The target is a bacterial RNA polymerase sigma-24 subunit of the ECF subfamily.

Target sequence: MCDGPEAGLAHIEAALEQGELANYYLAHSARADMCRRLGRTAEARASYEKALALTQQEPERKFLQERIRQLK

Starting minibinder: SKIRRILKNMAELQLIIIDVVFNLLEDLINSGNDVEAAKKLFKRAKDLYSKVDDLVDQVEDGEDDDEIKKKINKYFKQLDKIDLKAPELALNQ

Here is the predicted structure of the unmutated complex.
Amino acid sequence: MCDGPEAGLAHIEAALEQGELANYYLAHSARADMCRRLGRTAEARASYEKALALTQQEPERKFLQERIRQLK
Amino acid sequence: SKIRRILKNMAELQLIIIDVVFNLLEDLINSGNDVEAAKKLFKRAKDLYSKVDDLVDQVEDGEDDDEIKKKINKYFKQLDKIDLKAPELALNQ
């Protein structure tokens, strides 16, 4: 149940804390998107960069790089 | 229970990832770029969201942990396929 970016971020943090999903790039990409929607730009950048480090698939890398570039 | 909480957190993460995909695809549909491809992918994502939502209920209702784990793994694989296509659509404008 998603009640906005704050609730979504709390669920993502709970999932990451259990460890099994700590290296799942989509978890970090989703975390970055929640942080971005909350205006927490530095956290969003760090999470996008973590997701970028975890995926080797070129379309996803290009998408993540563009998201990082658009953060101001 | 620990294991049940872990399984619920994993299913809820899947819902959040799909919601991110929804927002991207809605933007593409509303902008008029690749609308038919985006609508098709949106329908696939919507179907998956419904299945994961049912999975969260199954965790809460005390369903078999092994069956829940199998569904979680199955749905992560489906998410990976959707995630590969959504960025391609977004990059094509």

All structures and binding effects described here are computed, and none is measured.

The first mutant, Met10Tyr in helix 1 of the binder, ranks far better than the starting design. Methionine touches only the target's Leu21, whereas tyrosine also reaches Ala15 and Gln18. The broad ring probably covers this patch more fully, although the binder also shifts, and its Asn9 gains a hydrogen bond to the target's His11. This mutant becomes the baseline, the design on which further mutations are made.

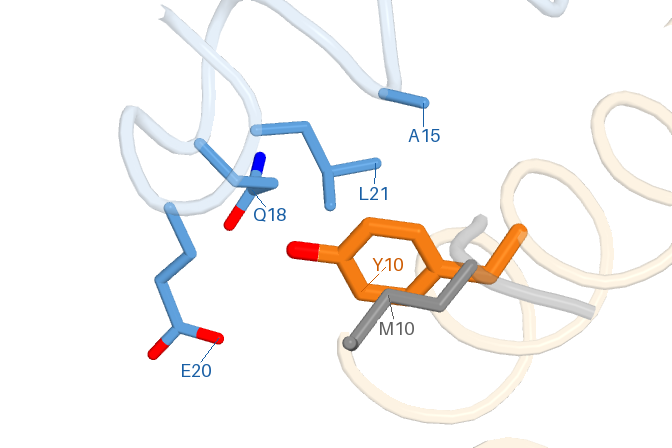
Met10Tyr, with the old side chain in gray, the new one in orange, and target residues Ala15, Gln18, Glu20 and Leu21 in blue. Throughout, dashed lines are the polar contacts of just the one model drawn; a bond that most other predictions lack is treated as absent in the text.

Glu12Asn, also in helix 1, scores far below the baseline and is discarded. Glutamate lies against the target's His11, near the like-charged Asp3. Asparagine removes that repulsion and adds a hydrogen bond to His11, so the local chemistry does not explain the result. Farther along, binder residues Asn23 and Asp27 lose contact with the target's Phe63, which may contribute.

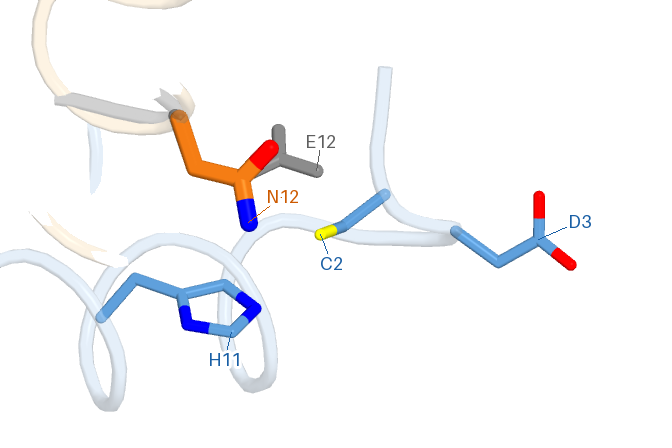
Glu12Asn beside target residues Cys2, Asp3 and His11.

Asp19Phe, in the same helix, is predicted to be strongly deleterious. The aspartate has no stable target contact in the baseline, and the mutant cannot be placed reliably on the target, so the contacts offer no explanation.

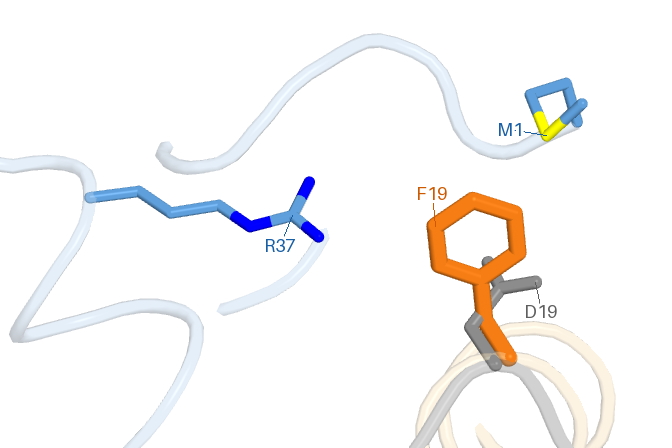
Asp19Phe with target residues Met1 and Arg37.

With Leu79Met in helix 3, the modelled interface deteriorates sharply. Either side chain only grazes the target's Tyr24, but the binder shifts, and its Ile16 and Ile17 lose contact with the target's Ala30 and Tyr24, respectively. A peripheral residue may thus influence how the helices sit.

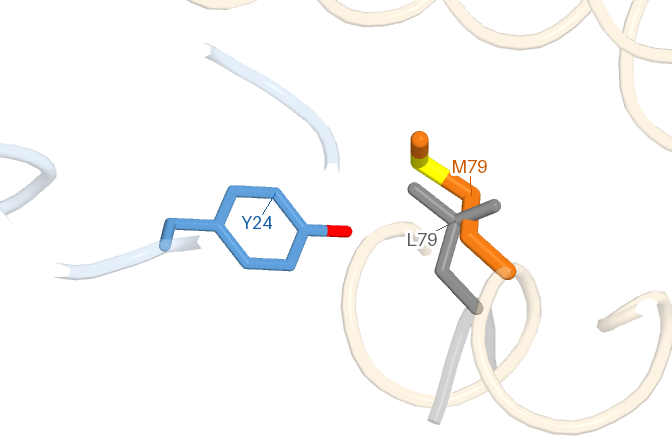
Leu79Met next to the target's Tyr24.

The mutant combining Val20Ala and Leu24Asn in helix 1 with Phe76Leu and Ala86Leu in helix 3 ranks far worse. In the baseline, Val20 meets the target's Ser29 and Ala30, Leu24 its Glu60 and Phe63, and Phe76 its Leu21 and Tyr24, while Ala86 just brushes its Gln57. The mutant has no dependable bound arrangement. Loss of hydrophobic surface is a plausible cause, but no single mutation can be blamed.

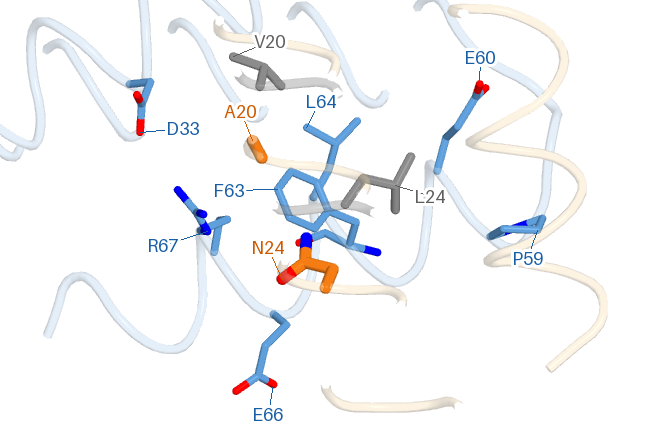
Val20Ala and Leu24Asn laid onto the earlier design's pose, with target residues including Asp33, Glu60 and Phe63.

Tyr10Val is predicted to be very harmful. It removes the ring spanning the target's Ala15, Gln18 and Leu21, and the binder's placement becomes uncertain. Valine is short, branches close to the backbone and is less suited to helices, any of which could matter here.

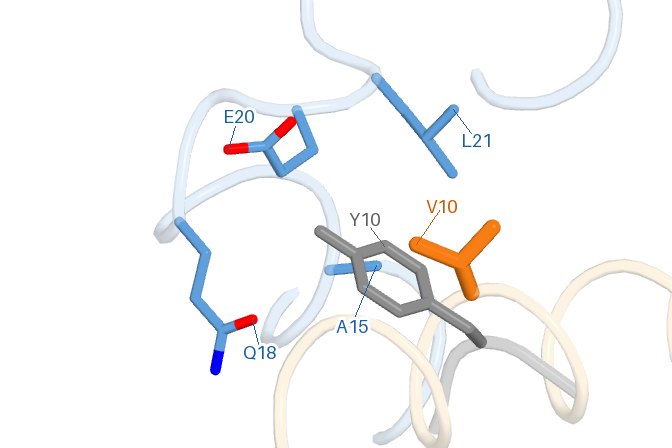
Tyr10Val with target residues Ala15, Gln18, Glu20 and Leu21.

Pro87Val, in helix 3, scores far above the baseline. Proline makes no lasting contact, whereas valine nestles against the target's Pro59, Glu60 and Phe63. It probably supplies nonpolar surface that suits the two target rings, and it restores a backbone NH that could steady the helix. The binder shifts too, bringing its Tyr10 against the target's Glu20. The baseline now carries Met10Tyr and Pro87Val.

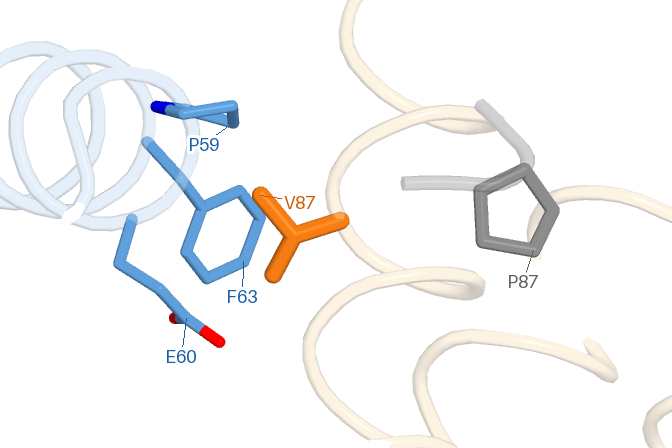
Pro87Val, with the old binder laid onto the new pose, beside target residues Pro59, Glu60 and Phe63.

Ile6Tyr, early in helix 1, is predicted to be neutral and is not kept. Both side chains rest on the target's Gln18. The mutant adds a backbone hydrogen bond there and another hydrogen bond from binder Asn9, while binder Leu84 loses the target's Gln57. Exposed hydrogen bonds may gain little because they replace bonds to water.

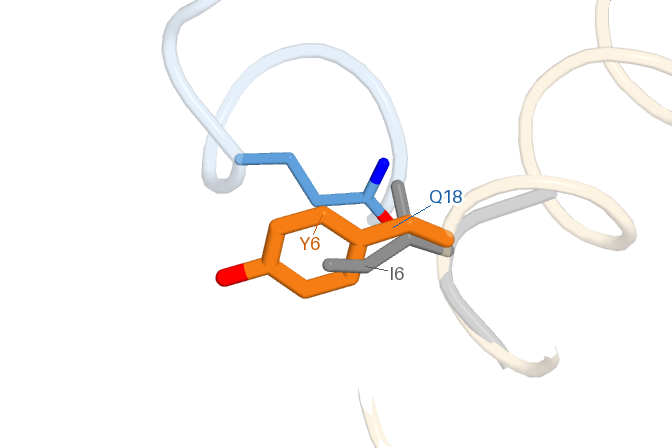
Ile6Tyr beside the target's Gln18.

Tyr10Val, now made with Val87 present, ranks worse than the baseline. Here tyrosine touches the target's Ala15, Gln18, Glu20 and Leu21 and hydrogen-bonds to Glu20, while valine retains only Leu21. The penalty is smaller than before, perhaps because Val87 helps hold the binder in place.

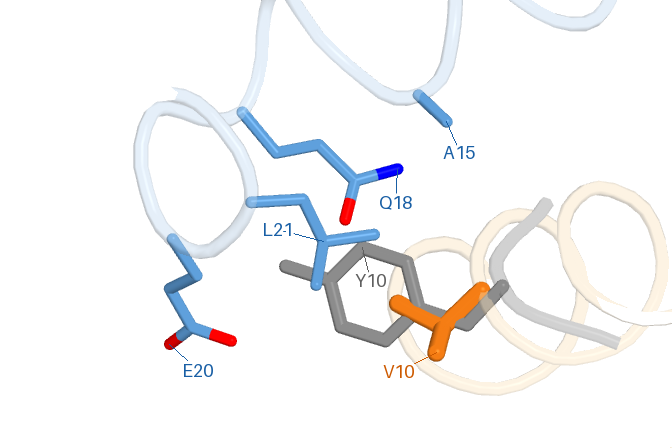
Tyr10Val and the target's Ala15, Gln18, Glu20 and Leu21.

Asp19Tyr scores level with the baseline and is set aside. Aspartate skims the target's Met1, and tyrosine scarcely reaches its Arg37, so neither seems to contribute much. Since a ring is tolerated here, bulk alone is unlikely to explain the result for Asp19Phe on the earlier baseline.

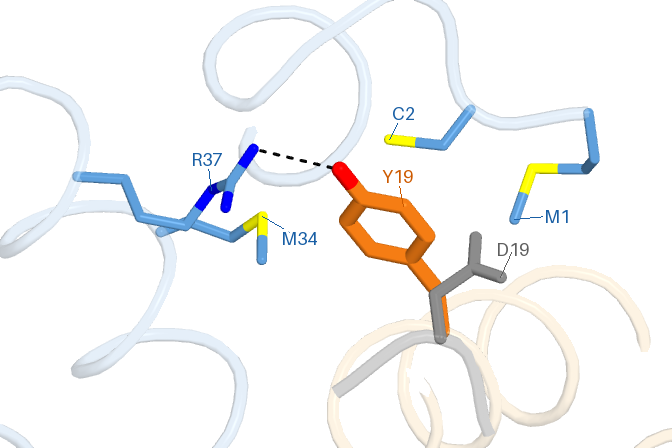
Asp19Tyr with target residues Met1, Cys2, Met34 and Arg37.

Tyr10Gln is predicted to be harmless, and the baseline keeps tyrosine. Like valine, glutamine retains only the target's Leu21, so losing the other contacts, including the Glu20 hydrogen bond, cannot by itself explain valine's penalty. Glutamine's length and compatibility with helices may help. Its polar tip, a feature tyrosine shares and methionine lacks, may also suit this partly polar patch.

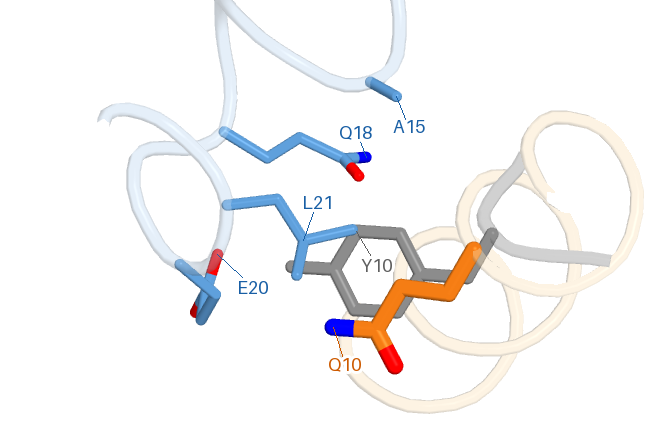
Tyr10Gln among target residues Ala15, Gln18, Glu20 and Leu21.

When Glu12Asn, Leu24Val, Tyr49Glu and Ala90Tyr are made together, the modelled interface improves. In helix 3, Tyr90 keeps alanine's contact with the target's Phe63 and adds a hydrogen bond to its Gln70. Val24 stays on Phe63, Asn12 touches the target's His11 without glutamate's hydrogen bond, and position 49 in helix 2 gives up a faint contact with its Met1. Binder Ile16 also gains the target's Met34, and binder Asp19 forms a salt bridge with Arg37.

Tyr90 is an appealing explanation, but its effect is not isolated. Notice that Glu12Asn, very harmful alone in the earlier prediction, is accommodated in this setting. All four mutations enter the baseline.

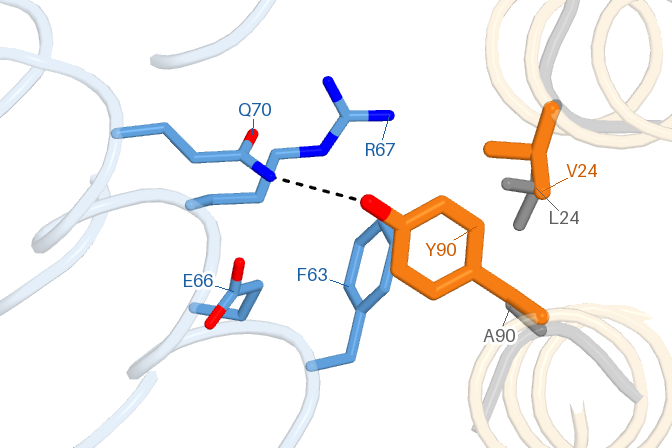
Ala90Tyr and Leu24Val with target residues Phe63, Glu66, Arg67 and Gln70.

The mutant carrying Val24Tyr, Phe76Arg, Leu84Tyr and Leu91His scores far below this baseline. Tyr24 still meets the target's Phe63, but each helix 3 replacement loses something on the target: Arg76 loses Leu21, Tyr84 the backbone hydrogen bond to Glu60, and His91 the contact with Pro59. More polar side chains probably suit these nonpolar contacts poorly, though the four effects cannot be separated.

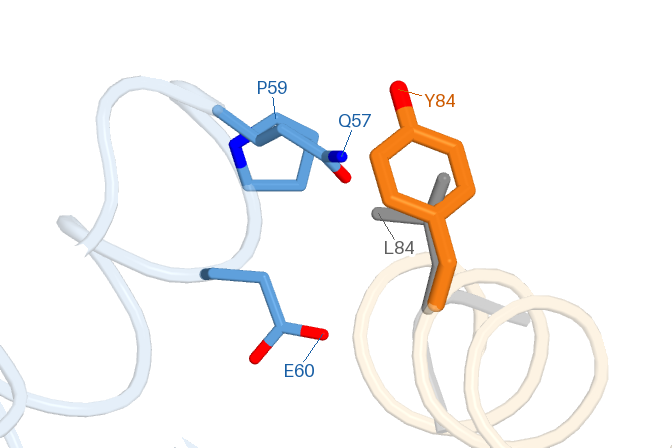
Leu84Tyr beside target residues Gln57, Pro59 and Glu60.

Asn9Asp, in helix 1, leaves the ranking about where it is and is not adopted. The two similarly shaped side chains both lie against the target's Ala14 and Ala15, and the added charge appears to matter little.

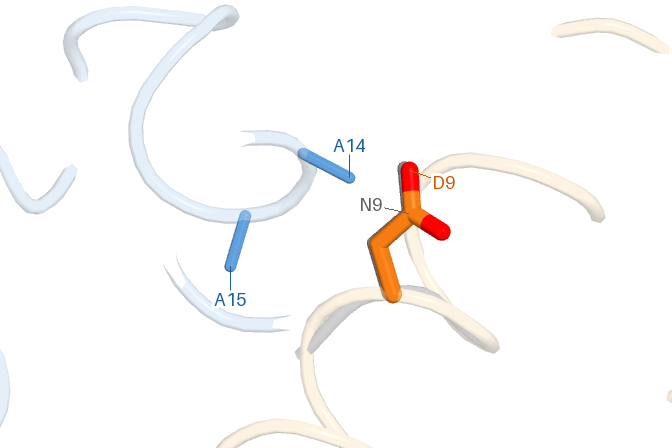
Asn9Asp with the target's Ala14 and Ala15.

Val20Gly is predicted to be neutral. Glycine gives up valine's contacts with the target's Ala30 and Asp33, and the binder also loses its contact with Met34 and its salt bridge to Arg37. These interactions seem dispensable, although the contacts do not show why. Valine stays in the baseline.

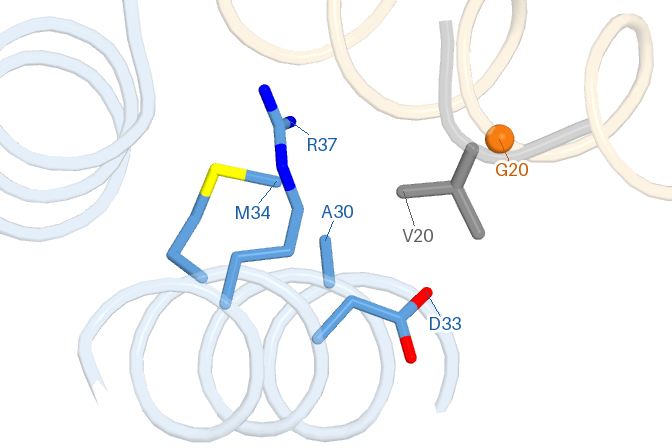
Val20Gly with target residues Ala30, Asp33, Met34 and Arg37.

Asp19Ser ranks alongside the baseline and is not carried forward. Serine loses the salt bridge to the target's Arg37 and finds no other stable partner. As with Val20Gly, this suggests that the ion pair is worth little, as is common on protein surfaces.

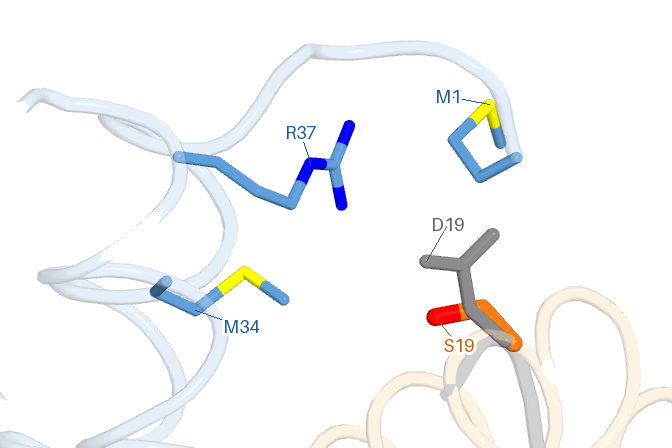
Asp19Ser with target residues Met1, Met34 and Arg37.

With Val20Tyr, the modelled interface deteriorates greatly. Tyrosine keeps the target's Ala30 and Asp33 and adds Ser29, but binder Asn9 loses the target's Ala14 and Ala15, and binder Asn12 loses His11. Given that glycine is tolerated, the likely problem is bulk, with the ring levering the early part of helix 1 away.

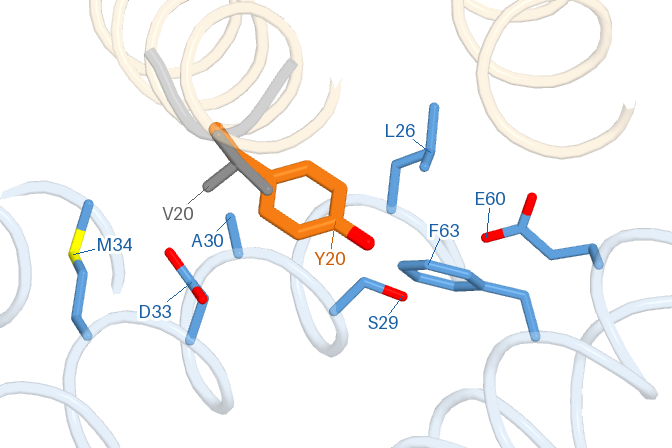
Val20Tyr among target residues including Ser29, Ala30, Asp33 and Phe63.

The best design overall carries Met10Tyr, Glu12Asn, Leu24Val, Tyr49Glu, Pro87Val and Ala90Tyr. It ranks far better than the start, and its interface is predicted with confidence.

Final sequence: SKIRRILKNYANLQLIIIDVVFNVLEDLINSGNDVEAAKKLFKRAKDLESKVDDLVDQVEDGEDDDEIKKKINKYFKQLDKIDLKAVELYLNQ

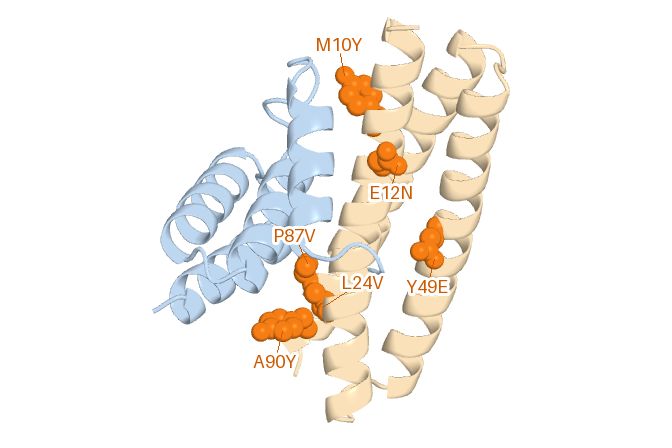
The final complex, with the target in pale blue, the binder in pale orange, and side chains that differ from the start as orange spheres.

The predictions favor a binder that presents a largely hydrophobic face along helices 1 and 3. In helix 1, Leu13, Ile16 and Ile17 cover the target around Ile12, Leu26 and Ala27, although these binder positions are never varied. Position 10 favors tyrosine against the target's Leu21, with glutamine doing about as well, and position 20 favors a small residue.

In helix 3, the clearest preference is for valine over proline at 87, against the target's Pro59, Glu60 and Phe63. Binder residues Phe76, Leu84 and Leu91, along with Val24 and Tyr90 around the target's Phe63, are supported only by combined mutations. Positions 6 and 9 tolerate the replacements tried, and neither extra hydrogen bonds to the target's Gln18 nor the salt bridge to its Arg37 brings a clear predicted gain.

The predictions argue against valine at 10, a bulky ring at 20, methionine at 79, and making several hydrophobic contact residues smaller or more polar at once. Phenylalanine at 19 and a lone change to asparagine at 12 also call for caution, though their effects may depend on the surrounding design.